Interviewer: The target is the bacterial UPF0336 protein Ndas_5102: MAINPDYLGREYPAPEAYEVTRGKIREFAEAVNDPNPVYTDQASARAAGHPDVVAPPTFPVILGMAGSAQAIADPDLGLDFSRVVHGDQSFRYSRPLHAGDVLSSVTRITAIRALGGNELITLETAAHDADGEHVVTATMMLVARGGEA

The starting nanobody, numbered sequentially along its chain, is: QVQLVESGGGLVQAGGSLRLSCAASGFTFSSYSMAWFRRAPGKEREFVAAIAALVDVPFYTDSVKGRFTISRDHAKNTVSLQMNSLRPEDTAVYYCAAKKLFWGIFQAEGLDYWGQGTRVTVSA

Designer: Every structure and effect here comes from computation, not measurement.

Interviewer: Is replacing the binder's Gly104 with Asp likely to strengthen binding?

Designer: No, it is predicted to be about neutral, so the starting design remains the current lead. This CDR3 glycine has no stable contact, and Asp only grazes target Val85 and His86. Elsewhere, binder Phe59 gains packing while Lys65 loses a hydrogen bond.

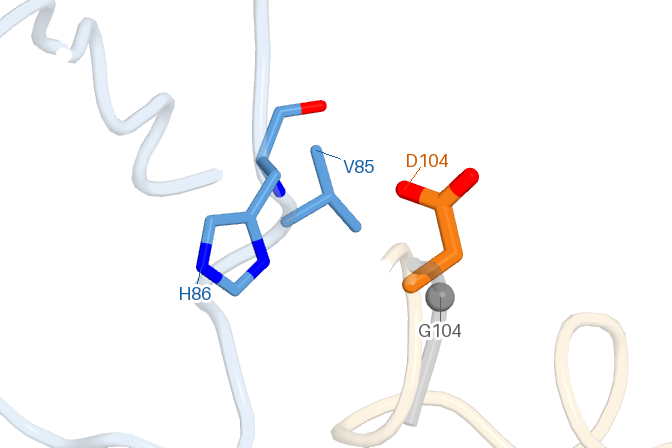
Gly104 to Asp near target Val85 and His86, with the old side chain gray, the new one orange and target residues blue. Only one of the repeated predictions is pictured each time, with dashes for its possible hydrogen bonds; some don't hold up in repeat predictions, and the text doesn't count them.

Interviewer: Is the mutant with Ser30 to Tyr and Leu54 to Val worth pursuing?

Designer: No, predicted binding is far worse. Ser30 in CDR1 only brushes target Glu27, but Leu54 in CDR2 rests against target Glu27, Phe28 and Ala31, its backbone hydrogen bonding to Lys24. A shorter Val may fit poorly, but the mutant cannot be placed reliably, and neither replacement is tested alone.

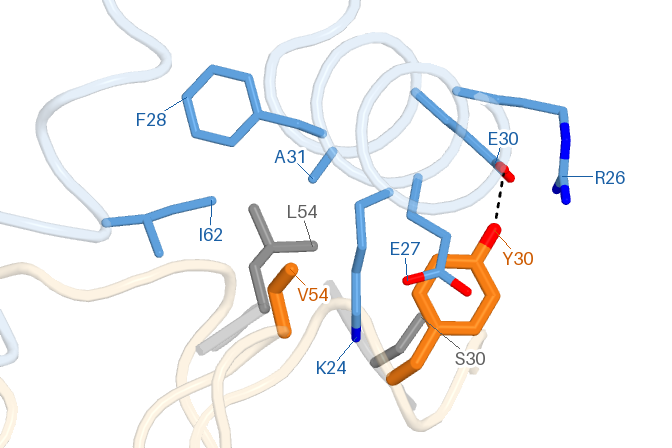
Leu54 to Val and Ser30 to Tyr, with target Lys24, Glu27, Phe28 and Ala31.

Interviewer: Could Trp103 to Phe with Ala108 to Glu weaken the interaction?

Designer: Unlikely; the pair is predicted to strengthen it and becomes the current lead. In CDR3, Trp103 lies against target Gln89, whereas Phe also reaches His86. Position 108 makes no lasting contact either way, so a better fit of the smaller ring is plausible, though unproven.

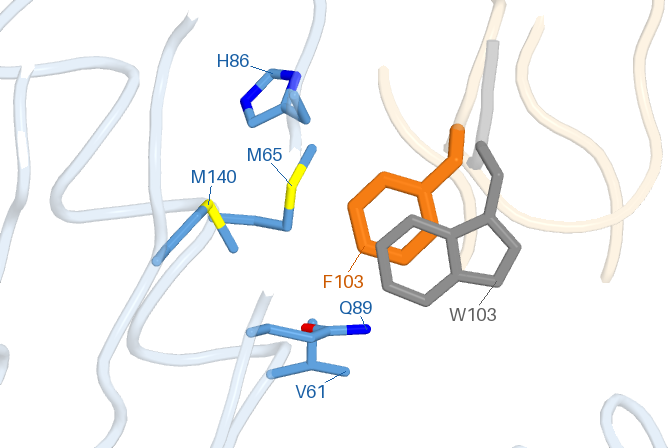
Trp103 to Phe, with target Val61, Met65, His86, Gln89 and Met140.

Interviewer: How's binding affected by Ser30 to His with Gly104 to Asp?

Designer: Positively, in the prediction, and both carry forward. His30 now packs against target Glu27 and hydrogen bonds to Glu30, a polar match for that acidic helix. Asp104, unlike glycine, rests on target Val85 and hydrogen bonds to the His86 backbone. Asp alone is neutral in the starting design, but here the credit cannot be divided.

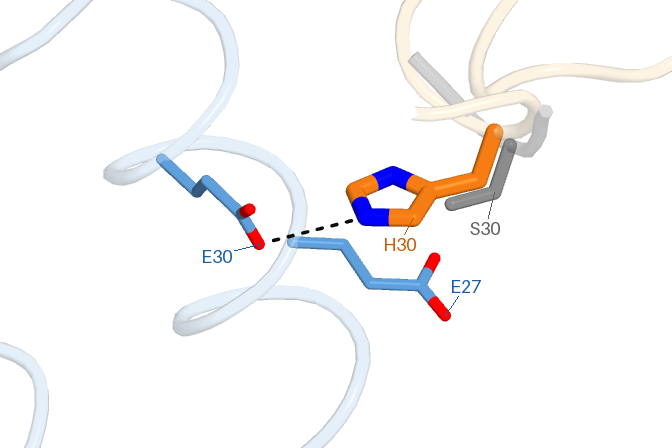
Ser30 to His, with target Glu27 and Glu30.

Interviewer: Is Asp104 to Gln likely to tighten binding?

Designer: No, computed binding is about the same, and Asp stays. Gln gives up the backbone hydrogen bond to target His86 and only skims Val85, while binder Phe106 picks up target Val84 and His86. That bond may be dispensable, or its loss offset.

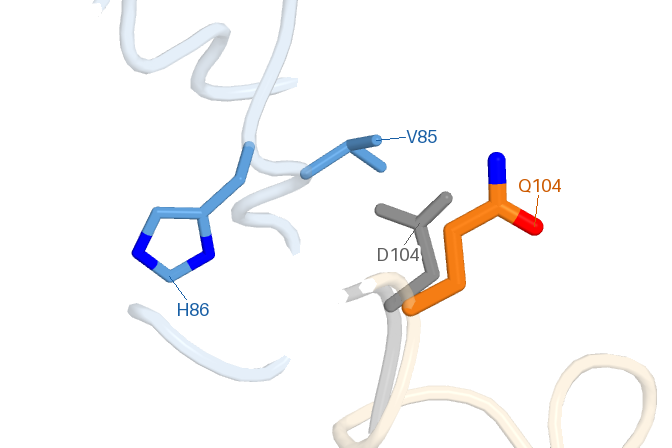
Asp104 to Gln, with target Val85 and His86.

Interviewer: Is Phe103 to Leu with Phe106 to Leu worth pursuing?

Designer: No, it is expected to bind worse. Phe103 nestles among target Val61, Met65, His86, Gln89 and Met140, while Leu hardly reaches Gln89. Position 106 keeps its contact with target Phe81, so the lost ring at 103 is the likelier cause.

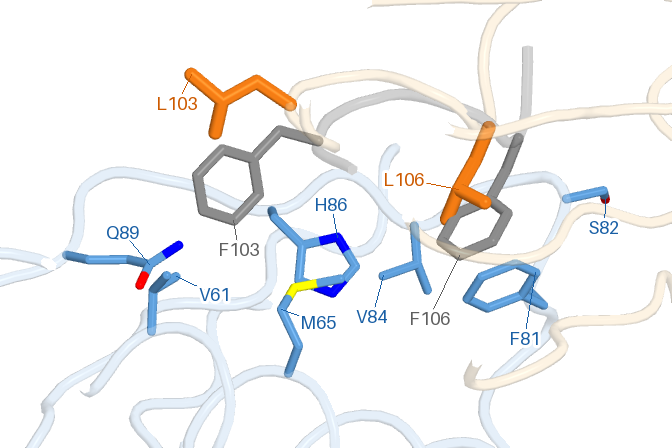
Phe103 to Leu and Phe106 to Leu, with target Val61, Met65, Phe81, His86 and Gln89.

Interviewer: Could Phe102 to Lys with Asp104 to Gln weaken the interaction?

Designer: Yes, the predicted loss is large. Phe102 in CDR3 covers target Val61 and Met65, a greasy patch ill suited to a charge, and Lys finds no stable partner. Gln104 keeps the hydrogen bond to the target His86 backbone and is neutral alone, which points to Lys102.

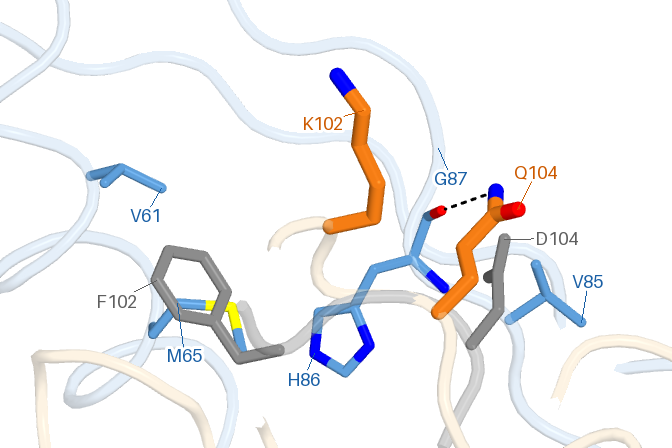
Asp104 to Gln and Phe102 to Lys, with target Val61, Met65, Val85 and His86.

Interviewer: How's binding affected by Phe106 to Ser?

Designer: Very positively, by the prediction, and this mutant becomes the current lead. Phe106 only leans on target Phe81. Ser sits against target Phe81 and Ser82 and hydrogen bonds to the backbones of Phe81 and Val84. Its small hydroxyl side chain probably satisfies backbone groups that a phenyl ring cannot. Binder Gln107 loses its own bond to Val84, while framework Phe47 gains contact with target Ser82.

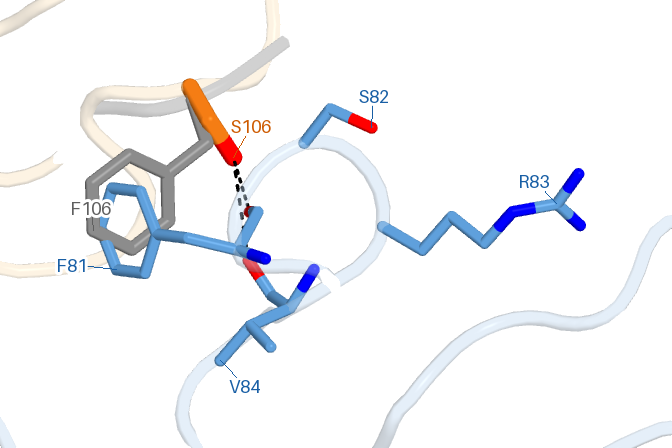
Phe106 to Ser, with target Phe81, Ser82, Arg83 and Val84.

Interviewer: Is Phe59 to Val with Lys100 to Asp likely to strengthen binding?

Designer: No, it is predicted to weaken it greatly. Phe59 in CDR2 spans target Met65, Ala69, Ile72 and Phe81, and Lys100 in CDR3 touches target Ala31. Val is probably too small for that hydrophobic surface, but the charge reversal could also matter, and there is no trustworthy mutant complex to inspect.

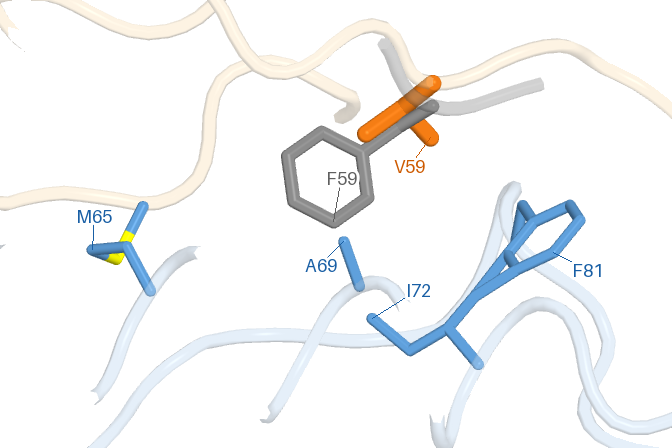
Phe59 to Val, with target Met65, Ala69, Ile72 and Phe81.

Interviewer: Is the mutant with His30 to Lys and Phe103 to Leu worth keeping?

Designer: No, modelled binding is worse. Lys30 turns packing against target Glu27 into a salt bridge, but Leu103 keeps only target His86, losing Val61, Met65 and Gln89. The charge pair apparently cannot make up for that packing.

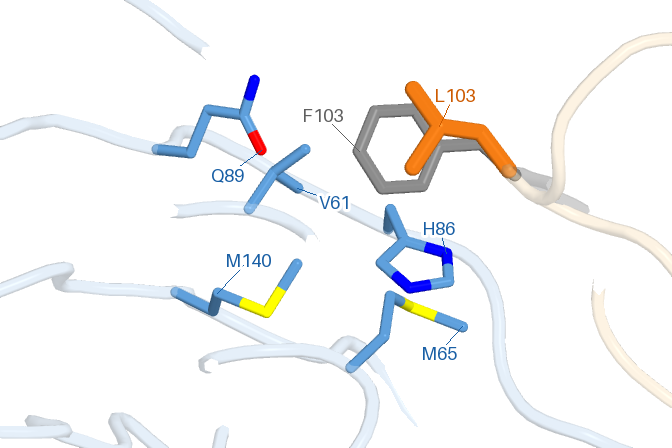
Phe103 to Leu, with target Val61, Met65, His86, Gln89 and Met140.

Interviewer: Could Ser106 to Arg weaken the interaction?

Designer: Yes, it is expected to weaken it sharply. Arg lies along target Phe81, Ser82 and Val84 and keeps the Val84 backbone bond, but loses the one to Phe81. Binder Val55 and Lys100 also shed contacts, so its bulk may shift the nanobody.

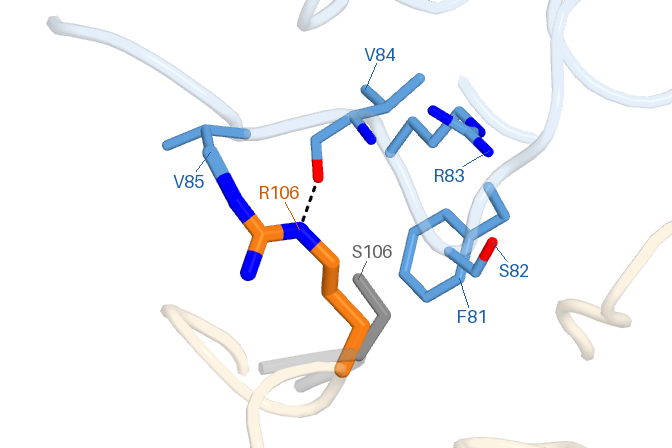
Ser106 to Arg, with target Phe81 through Val85.

Interviewer: How's binding affected by Phe102 to Val?

Designer: Very negatively, in the prediction. Val loses the ring's hold on target Val61 and Met65. Since this replacement stands alone, hydrophobic character seems insufficient here without the reach of a large side chain.

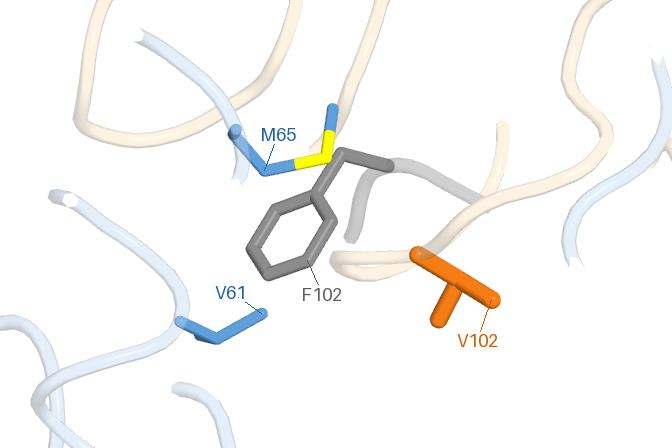
Phe102 to Val, with target Val61 and Met65.

Interviewer: Is Phe103 to Val likely to strengthen binding?

Designer: No, computed binding is weaker. Phe bridges target Val61 and Met65 on a helix and His86 and Gln89 on a strand, whereas Val just grazes His86. Together with both Leu103 mutants, this suggests that smaller aliphatic groups underfill the site.

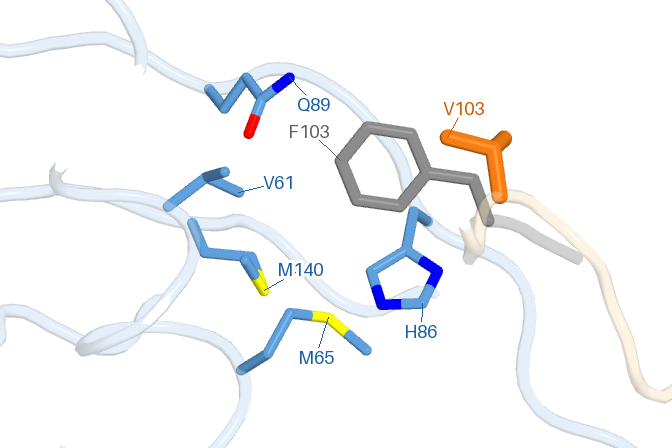
Phe103 to Val, with target Val61, Met65, His86, Gln89 and Met140.

Interviewer: Is Ala52 to Val with Gln107 to Glu worth pursuing?

Designer: No, it is predicted to bind worse. Val52 in CDR2 firms up a faint contact with target Met65. In CDR3, Glu107 turns a hydrogen bond with target Arg145 into a salt bridge, but loses Gln's Val85 packing and Ser82 backbone bond. Binder Ser106 also loses its bond to target Phe81. Those losses may outweigh the gains, though either replacement could be responsible.

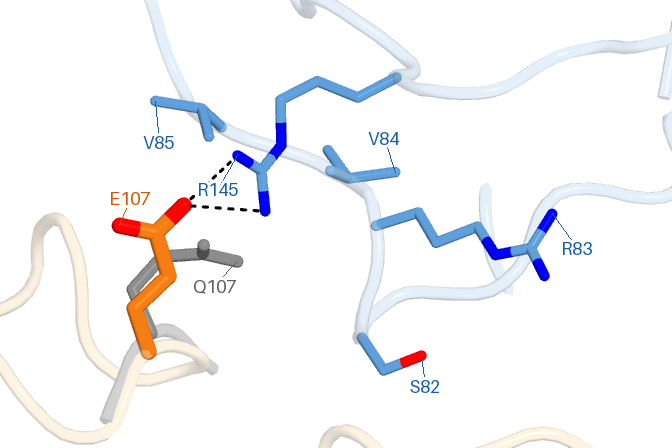
Gln107 to Glu, with target Ser82, Val85 and Arg145.

Interviewer: Could Ser106 to Phe with Gln107 to Asn weaken the interaction?

Designer: Yes, the modelled drop is large. Phe106 still meets target Phe81 but forfeits serine's backbone bonds. The shorter Asn107 bonds to the target Val84 backbone instead of reaching Ser82, Val85 and Arg145. Undoing the earlier gain at 106 probably explains much of this.

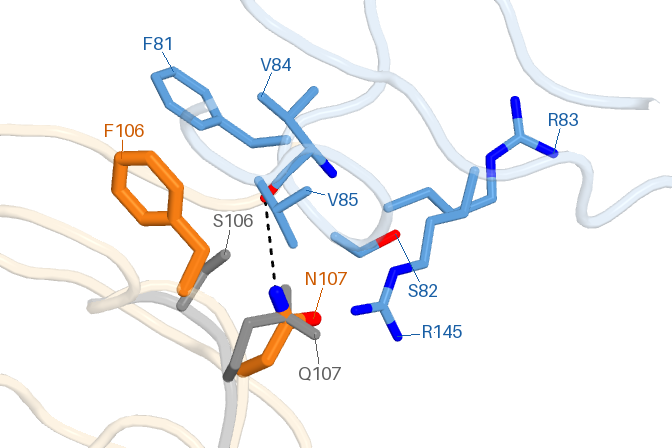
Gln107 to Asn and Ser106 to Phe, with target Phe81 through Val85 and Arg145.

Interviewer: How's binding affected by His30 to Tyr with Gln107 to Tyr?

Designer: It isn't, really, in the prediction, so the current lead stands. Tyr30 keeps the packing against target Glu27 and adds a hydrogen bond to Glu30. Tyr107 retains target Val85 but trades bonds with Ser82 and Arg145 for one to the Arg83 backbone. Both may be tolerated, or their effects may cancel.

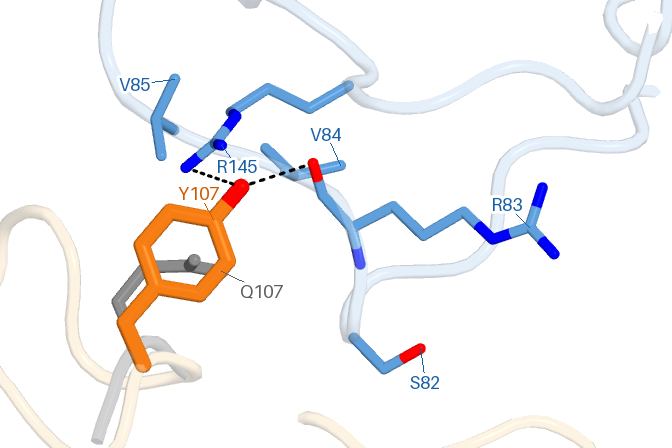
Gln107 to Tyr, with target Ser82, Arg83, Val85 and Arg145.

Interviewer: Which design comes out best overall?

Designer: The one carrying Ser30 to His, Trp103 to Phe, Gly104 to Asp, Phe106 to Ser and Ala108 to Glu. It is predicted to bind far better than the start, with a confidently modelled interface: QVQLVESGGGLVQAGGSLRLSCAASGFTFHSYSMAWFRRAPGKEREFVAAIAALVDVPFYTDSVKGRFTISRDHAKNTVSLQMNSLRPEDTAVYYCAAKKLFFDISQEEGLDYWGQGTRVTVSA

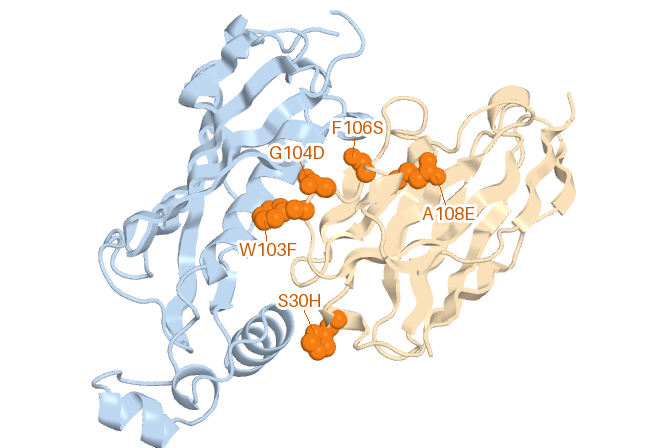
The whole final complex, with the target pale blue, the binder pale orange and side chains that differ from the start as orange spheres.

Interviewer: What does this target want from a binder?

Designer: The predictions favor hydrophobic cover for the target's helical surface from Val61 to Ile72, supplied by binder Val55, Val57, Phe59, Phe102 and Phe103, with Leu54 against target Phe28 and Ala31. Along target Phe81 to His86, they favor polar side chains that hydrogen bond to the backbone, above all a small Ser at binder position 106, accompanied by Gln107. Binder position 104 accepts Asp or Gln, and His30 sits comfortably beside target Glu27.

They argue against shrinking binder Phe102 or Phe103, charging position 102, or putting bulk at 106. Trimming Leu54 or Phe59 also looks risky, though that evidence comes from paired replacements. A new salt bridge does not appear to rescue a mutant that gives up packing or backbone hydrogen bonds.